# Designing a minibinder against 5'-deoxynucleotidase SO_2484

The target is 5'-deoxynucleotidase SO_2484 from Shewanella oneidensis.

Target sequence: MSHLFAHLARMKLIQRWPLMYNVRTENVQEHSLQVAMVAHALVIISNRKFGTTLDAHQATSLAIFHDASEILTGDLPTPVKYFNKEIEAEYKKIEAIAEQRMLDMVPDEFKEDYRSLFISDYADPTYKAIVKSADTLCAYLKCLEENRAGNTEFNTARKRLEAMLESNPNPAVKYFMDCFVPSFTLNLDEINKML

Starting binder: SENEALKEILRMFAELLEEPDFDVDFLQKLSKEFSRLFDAGVDPEEILEKAKEMLSEYKEARSQ

The predicted pose of the binder on its target:
């Protein structure tokens, strides 16, 4: 018997942006689904526009599980992680312990199928970078949605995330920004007319 | 120092995660309180004292 999926089901109970005034709250499970959709798109764009031969399914699977260990640690503050190199090292130890506990819940015959999904160091760096870019894009989209609802709480985060995306070396990210992001400033009636 | 306080808080998380029957509910509460105080600009040494208080209360509640 394994408790893995009972724990994974609790991803929907973890609030993202918990100290921000949110017009609509976001949990870790719905965030992970959006990251998976965006990571998939980044691979398709990369393959079709920029000549790569990446596996969109691998990026999608990695994205689905990339925050699963947060069911154990909670949403620890990212600014603490980058406080300095000593603190970063301690923070990474926590992440590694939580990741291993997730993998330990997988039945032995399936552990190799889940190792690269739960243990960050076992994931292919190319796909990790794509998922990280997708994660940053989704955080940016959240800020745009909150801004459209009239909420200024996310203004500083939006500017920081925009700068990170503008400096991202993956050309698929720029393509996504140019092609898909502008409609996040539009209402439902507007996106229905622009088919 | 701020550095030593933050390290001790993070080691507290690591130790709790390594417990054979770790308590996810307590870890989540501790994580939420840590985030709240840190984002509010509270001195890490004060955050550590709060974390120690929470841990002490948690251990008392678990004693049968």
């Amino acid at each position: 018997m394994s408790h893995l999926f009972a724990h994974l089901a609790r991803m929907k109970l973890i609030q993202r942006w918990p100290l921000m005034y949110n017009v609509r709250t976001e949990n870790v499970q719905e965030h992970s689904l959006q990251v998976a959709m965006v990571a998939h798109a980044l691979v398709i764009i990369s393959n079709r526009k920029f000549g790569t031969t990446l596996d969109a399914h691998q990026a999608t699977s990695l994205a689905i599980f990339h925050d699963a260990s947060e069911i154990l640690t909670g949403d620890l503050p990212t600014p603490v992680k980058y406080f300095n190199k000593e603190i970063e090292a301690e923070y990474k130890k926590i992440e590694a312990i939580a990741e291993q506990r997730m993998l330990d819940m997988v039945p032995d015959e399936f552990k190799e199928d889940y190792r690269s999904l739960f243990i960050s160091d076992y994931a292919d760096p190319t796909y990790k970078a794509i998922v990280k870019s997708a994660d940053t894009l989704c955080a940016y989209l959240k800020c745009l949605e909150e801004n459209r609802a009239g909420n200024t709480e996310f203004n500083t985060a939006r500017k920081r995330l925009e700068a990170m995306l503008e400096s991202n070396p993956n050309p698929a990210v720029k393509y996504f920004m140019d092609c898909f992001v502008p409609s996040f400033t539009l209402n439902l009636d507007e996106i229905n007319k622009m088919l | 120092s701020e550095n030593e306080a933050l390290k001790e808080i993070l080691r507290m998380f690591a130790e709790l995660l390594e417990e054979p029957d770790f308590d996810v509910d307590f870890l989540q509460k501790l994580s939420k309180e840590f985030s709240r105080l840190f984002d509010a600009g509270v001195d890490p040494e004060e955050i550590l004292e709060k974390a120690k208080e929470m841990l002490s209360e948690y251990k008392e509640a678990r004693s049968q």

However plausible they look, all structures and binding effects here are computed, not measured.

## Round 1

With alanine in place of Val24 and tyrosine in place of Phe38, the binder is predicted to bind about as before. In helix 2, position 24 only grazes the target either way. Phe38 rests on target Pro79 and Val80, while tyrosine keeps only Val80. The starting design remains the parent sequence.

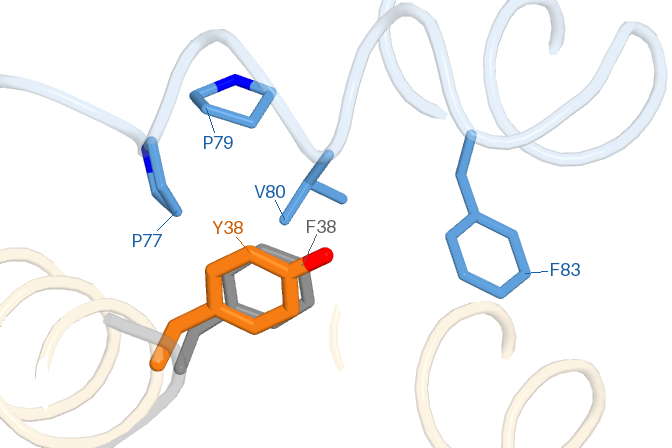
Tyrosine in place of Phe38, with the old side chain gray, the new one orange, and target Pro77, Pro79, Val80 and Phe83 blue. In every panel, a dashed line is a polar contact in that particular model; a bond that most other predictions lack is treated as absent in the text.

## Round 2

The binder gets phenylalanine in place of Leu10, arginine in place of Glu18, methionine in place of Leu27 and threonine in place of Ser35. The modeled complex suggests slightly tighter binding.

In helix 1, Leu10 lies against target Val80, Glu90, Tyr91 and Ile94. The larger ring keeps this mostly hydrophobic patch and adds Ile87. Met27 settles on target Thr73, which leucine only brushes, while Arg18 and Thr35 keep their predecessors' contacts. Fuller packing may explain the gain, though no change is isolated. All four carry forward.

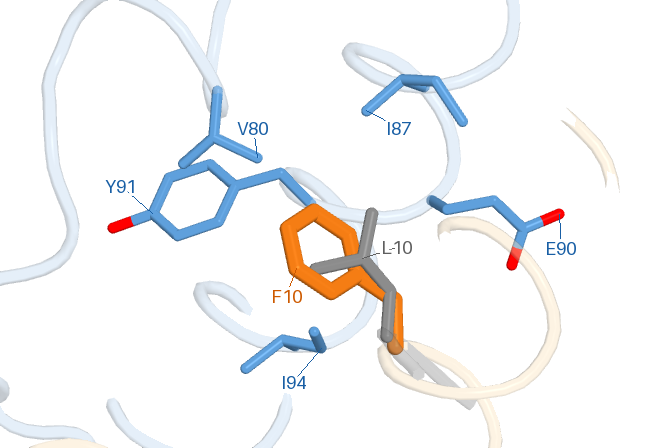
Phenylalanine in place of Leu10, with target Val80, Ile87, Glu90, Tyr91 and Ile94.

## Round 3

A binder with tyrosine in place of Phe38 and isoleucine in place of Val42 is expected to associate about as readily as the parent sequence. Tyr38 keeps target Pro77 and adds Val80, to no evident benefit. Loop position 42 makes no lasting contact either way. Neither change is kept.

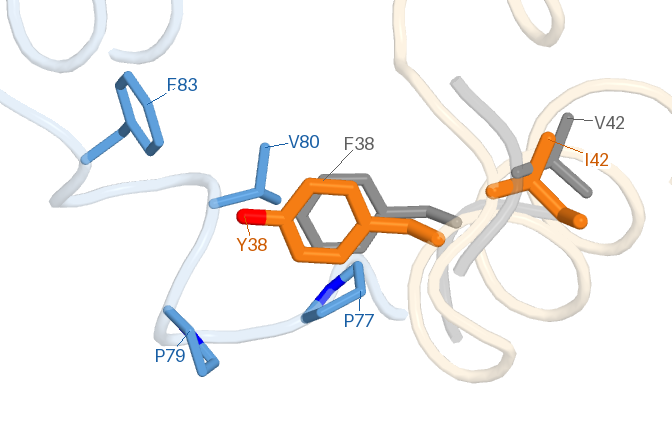
Tyrosine in place of Phe38 and isoleucine in place of Val42, with target Pro77, Pro79, Val80 and Phe83.

## Round 4

With glutamine in place of Arg11 and threonine in place of Ser31, the modeled binder seems to bind about as strongly as its parent. Gln11 gives up a salt bridge to target Glu90. Thr31 keeps serine's hydrogen bond to the target's Thr73 backbone and adds packing from Thr73 through Leu76. These effects may cancel, or both may be small. The parent sequence stays.

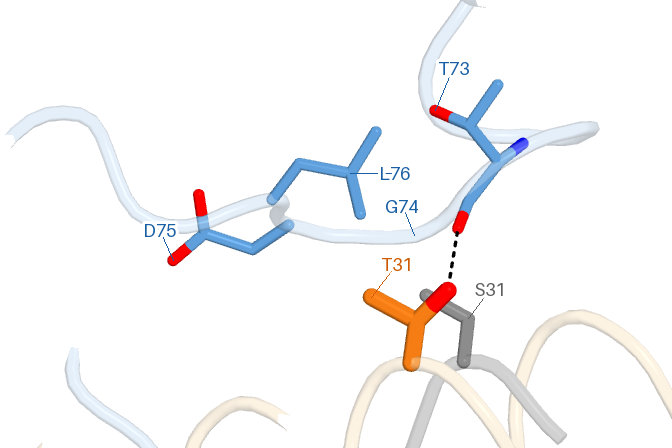
Threonine in place of Ser31, with target Thr73, Gly74, Asp75 and Leu76.

## Round 5

The binder gets glutamate in place of Leu17, proline in place of Met27, leucine in place of Gln28 and glutamine in place of Ser31. In the model, it appears far worse at binding.

No reliable pose emerges, so explanations rest on the old contacts. Glutamate would bring charge to where Leu17 meets target Ile94, Ile97 and Ala98. Proline may disrupt helix 2, and leucine cannot reproduce Gln28's hydrogen bonds to the target backbone at Glu70 and Ile71. All four changes are dropped.

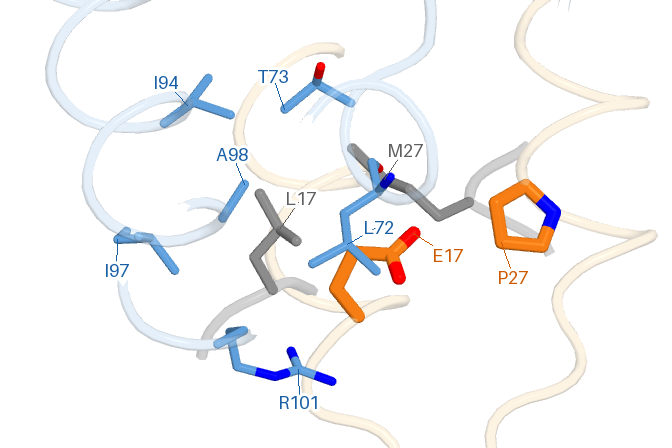
Glutamate in place of Leu17 and proline in place of Met27, with target Leu72, Thr73, Ile94, Ile97, Ala98 and Arg101.

## Round 6

The variant with valine in place of Leu17 and valine in place of Asp39 is a weaker predicted binder. Val17 keeps target Ile97, Ala98 and a backbone hydrogen bond to Arg101, but loses Thr73 and Ile94, plausibly because it is shorter. Binder position 39 still touches target Leu19, while binder Gln28 loses its bond to target Glu70. The parent sequence stays.

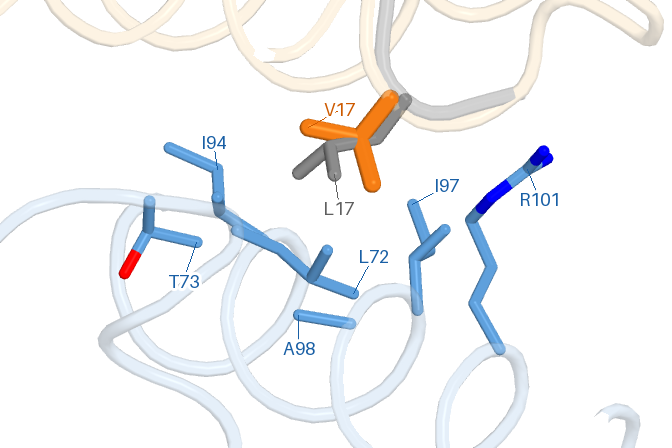
Valine in place of Leu17, with target Leu72, Thr73, Ile94, Ile97, Ala98 and Arg101.

## Round 7

Once the binder has valine in place of Phe10 and tyrosine in place of Gln28, it is predicted to bind far more loosely. Its placement on the target is too uncertain to read new contacts. Valine probably underfills the ring's hydrophobic patch, and tyrosine may not fit where glutamine bonds to the target backbone. Both are discarded.

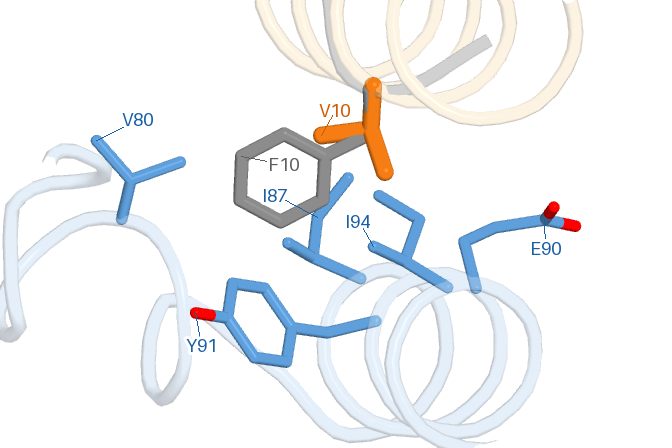
Valine in place of Phe10, with target Val80, Ile87, Glu90, Tyr91 and Ile94.

## Round 8

With serine in place of Glu19, the binder is expected to associate about as readily as before. This loop residue bonds to target Arg101 through its own backbone in both versions, which likely explains why the side chain matters little. The parent sequence keeps Glu19.

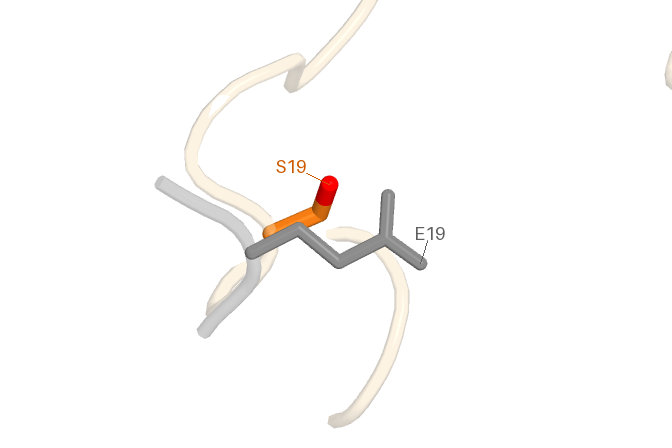
Serine in place of Glu19, with no target residue near enough to draw.

## Round 9

With tyrosine in place of both Ser31 and Arg36, the modeled binder seems to bind less strongly. Tyr31 trades serine's bond to target Thr73 for bonds to the Asp75 and Leu76 backbone, and packs along that stretch. Tyr36 loses arginine's faint touch on target Leu19.

Meanwhile, binder Phe13, Met27 and Gln28 lose target Leu76, Thr73 and Glu70, respectively. The bulky ring at position 31 may win contacts at its neighbors' expense. Neither change is kept.

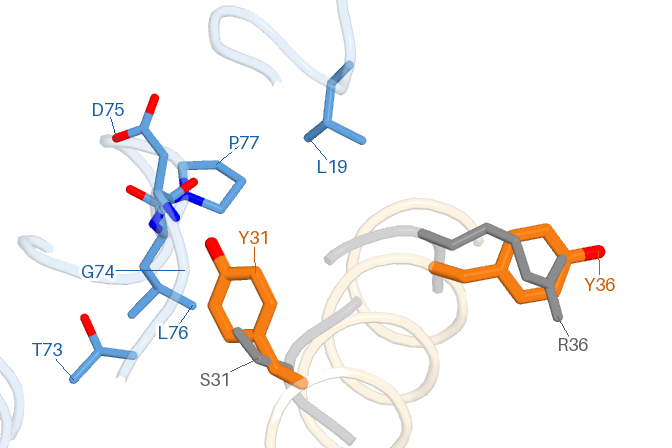
Tyrosine in place of Ser31 and Arg36, with target Leu19 and Thr73 through Pro77.

## Round 10

In the model, histidine in place of Asn3 and tyrosine in place of Phe13 appear to leave the binder worse at binding. His3 preserves hydrogen bonds to target Asn84 and Glu86 and adds packing. Tyr13, like phenylalanine, lies against target Leu76 and Ile94. These contacts don't explain the decline, though a hydroxyl among hydrophobic side chains could be costly. The parent sequence stays.

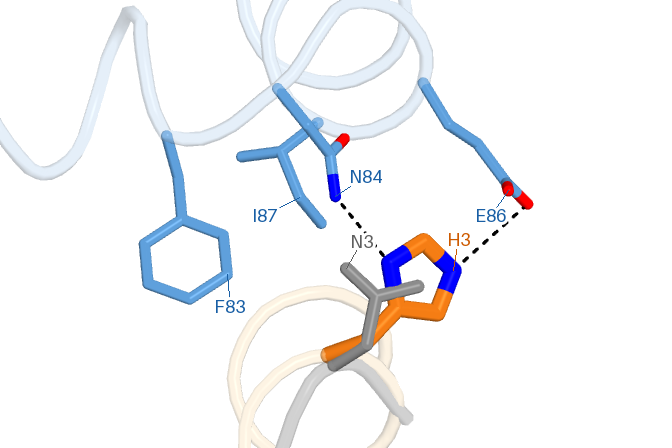
Histidine in place of Asn3, with target Phe83, Asn84, Glu86 and Ile87.

## Round 11

This variant has glutamate in place of Phe10, leucine in place of Phe22, phenylalanine in place of Gln28 and tryptophan in place of Asp39. It is computed to be a weaker binder.

Glu10 loses target Val80 and Ile87 and puts a negative charge near Glu90, which probably repels it. Leu22 loses target Leu72, and Phe28 swaps hydrogen bonds for hydrophobic packing. Trp39 adds target Pro79, apparently without compensating. None carries forward.

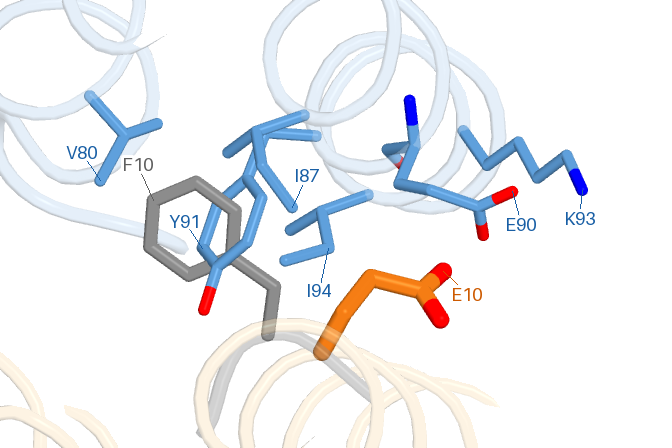
Glutamate in place of Phe10, with target Val80, Ile87, Glu90, Tyr91, Lys93 and Ile94.

## Round 12

Given glutamine in place of Arg11 and glycine in place of Asp39, the binder is predicted to bind more tightly. The salt bridge to target Glu90 goes, as does most of position 39's contact with target Leu19. However, binder Thr35 now reaches that leucine, and binder Phe10 reaches target Leu76.

Glycine may let helix 2 settle closer. That fits the poorer variants carrying valine or tryptophan there, but none isolates position 39. Both changes enter the parent sequence.

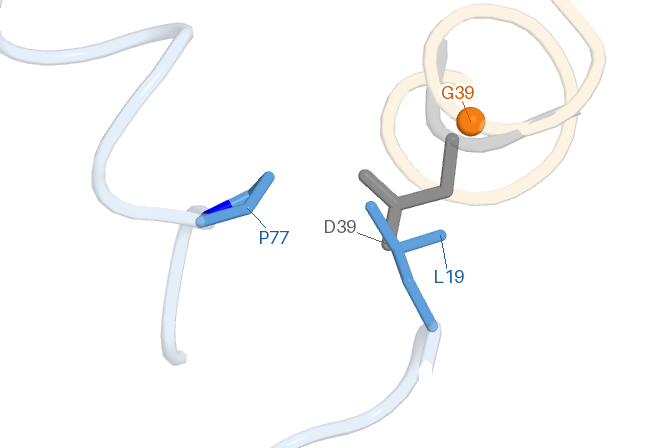
Glycine in place of Asp39, with target Leu19 and Pro77.

## Round 13

A binder with phenylalanine in place of Pro44 and arginine in place of Glu53 is expected to associate slightly more readily. In the parent, neither helix 3 position has a stable target contact. Phe44 now reaches target Val80 and Phe83, while Arg53 stays clear. Extra hydrophobic coverage is a plausible cause, though arginine's role is untested. Both carry forward.

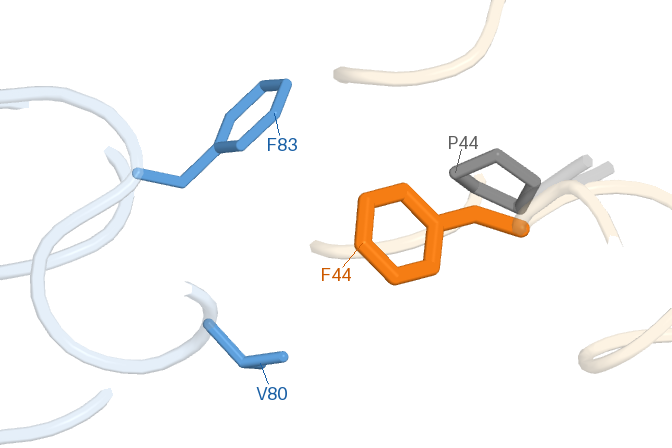
Phenylalanine in place of Pro44, with target Val80 and Phe83.

## Round 14

With isoleucine in place of Ala14, the modeled binder seems to bind slightly more strongly. From helix 1, alanine scarcely reaches target Ile94 and Ile97, whereas isoleucine sits against both, presumably filling a hydrophobic gap. This lone change earns the credit and is kept.

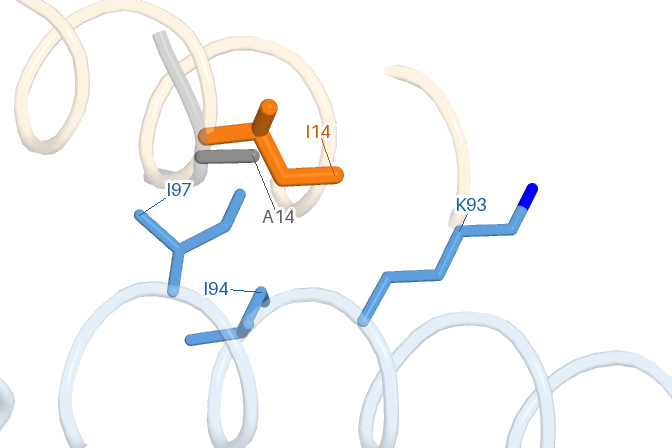
Isoleucine in place of Ala14, with target Lys93, Ile94 and Ile97.

## What this target wants

The best design combines rounds 2, 12, 13 and 14. It has a confidently modeled interface and is predicted to bind far better than the start.

Final binder: SENEALKEIFQMFIELLREPDFDVDFMQKLSKEFTRLFGAGVDFEEILEKAKRMLSEYKEARSQ

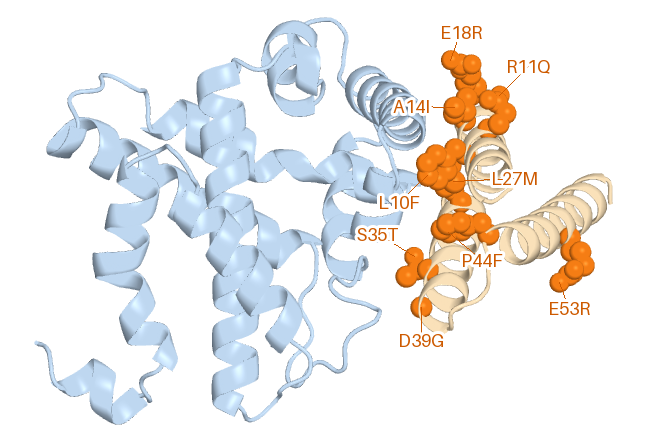
The final complex, with the target pale blue, the binder pale orange and changed side chains as orange spheres.

The predictions favor broad hydrophobic coverage. On binder helix 1, that means Phe10, Phe13, Ile14 and Leu17 against the target surface formed by Leu76, Val80, Tyr91, Ile94 and Ile97. Binder Phe34, Phe38 and Phe44 extend aromatic packing around target Val80.

They also favor keeping the binder's polar anchors: Gln28 and a small hydroxyl side chain at position 31 for the target backbone, and the position 17 and 19 backbones for target Arg101. Glycine at binder position 39 looks useful alongside Gln11, and the salt bridge to target Glu90 appears dispensable.

The predictions disfavor binders with small or acidic residues at 10 or 17, proline within helix 2, hydrophobic or aromatic replacements for Gln28, or bulk at 31. These warnings all come from combined changes, so treat each as an inference.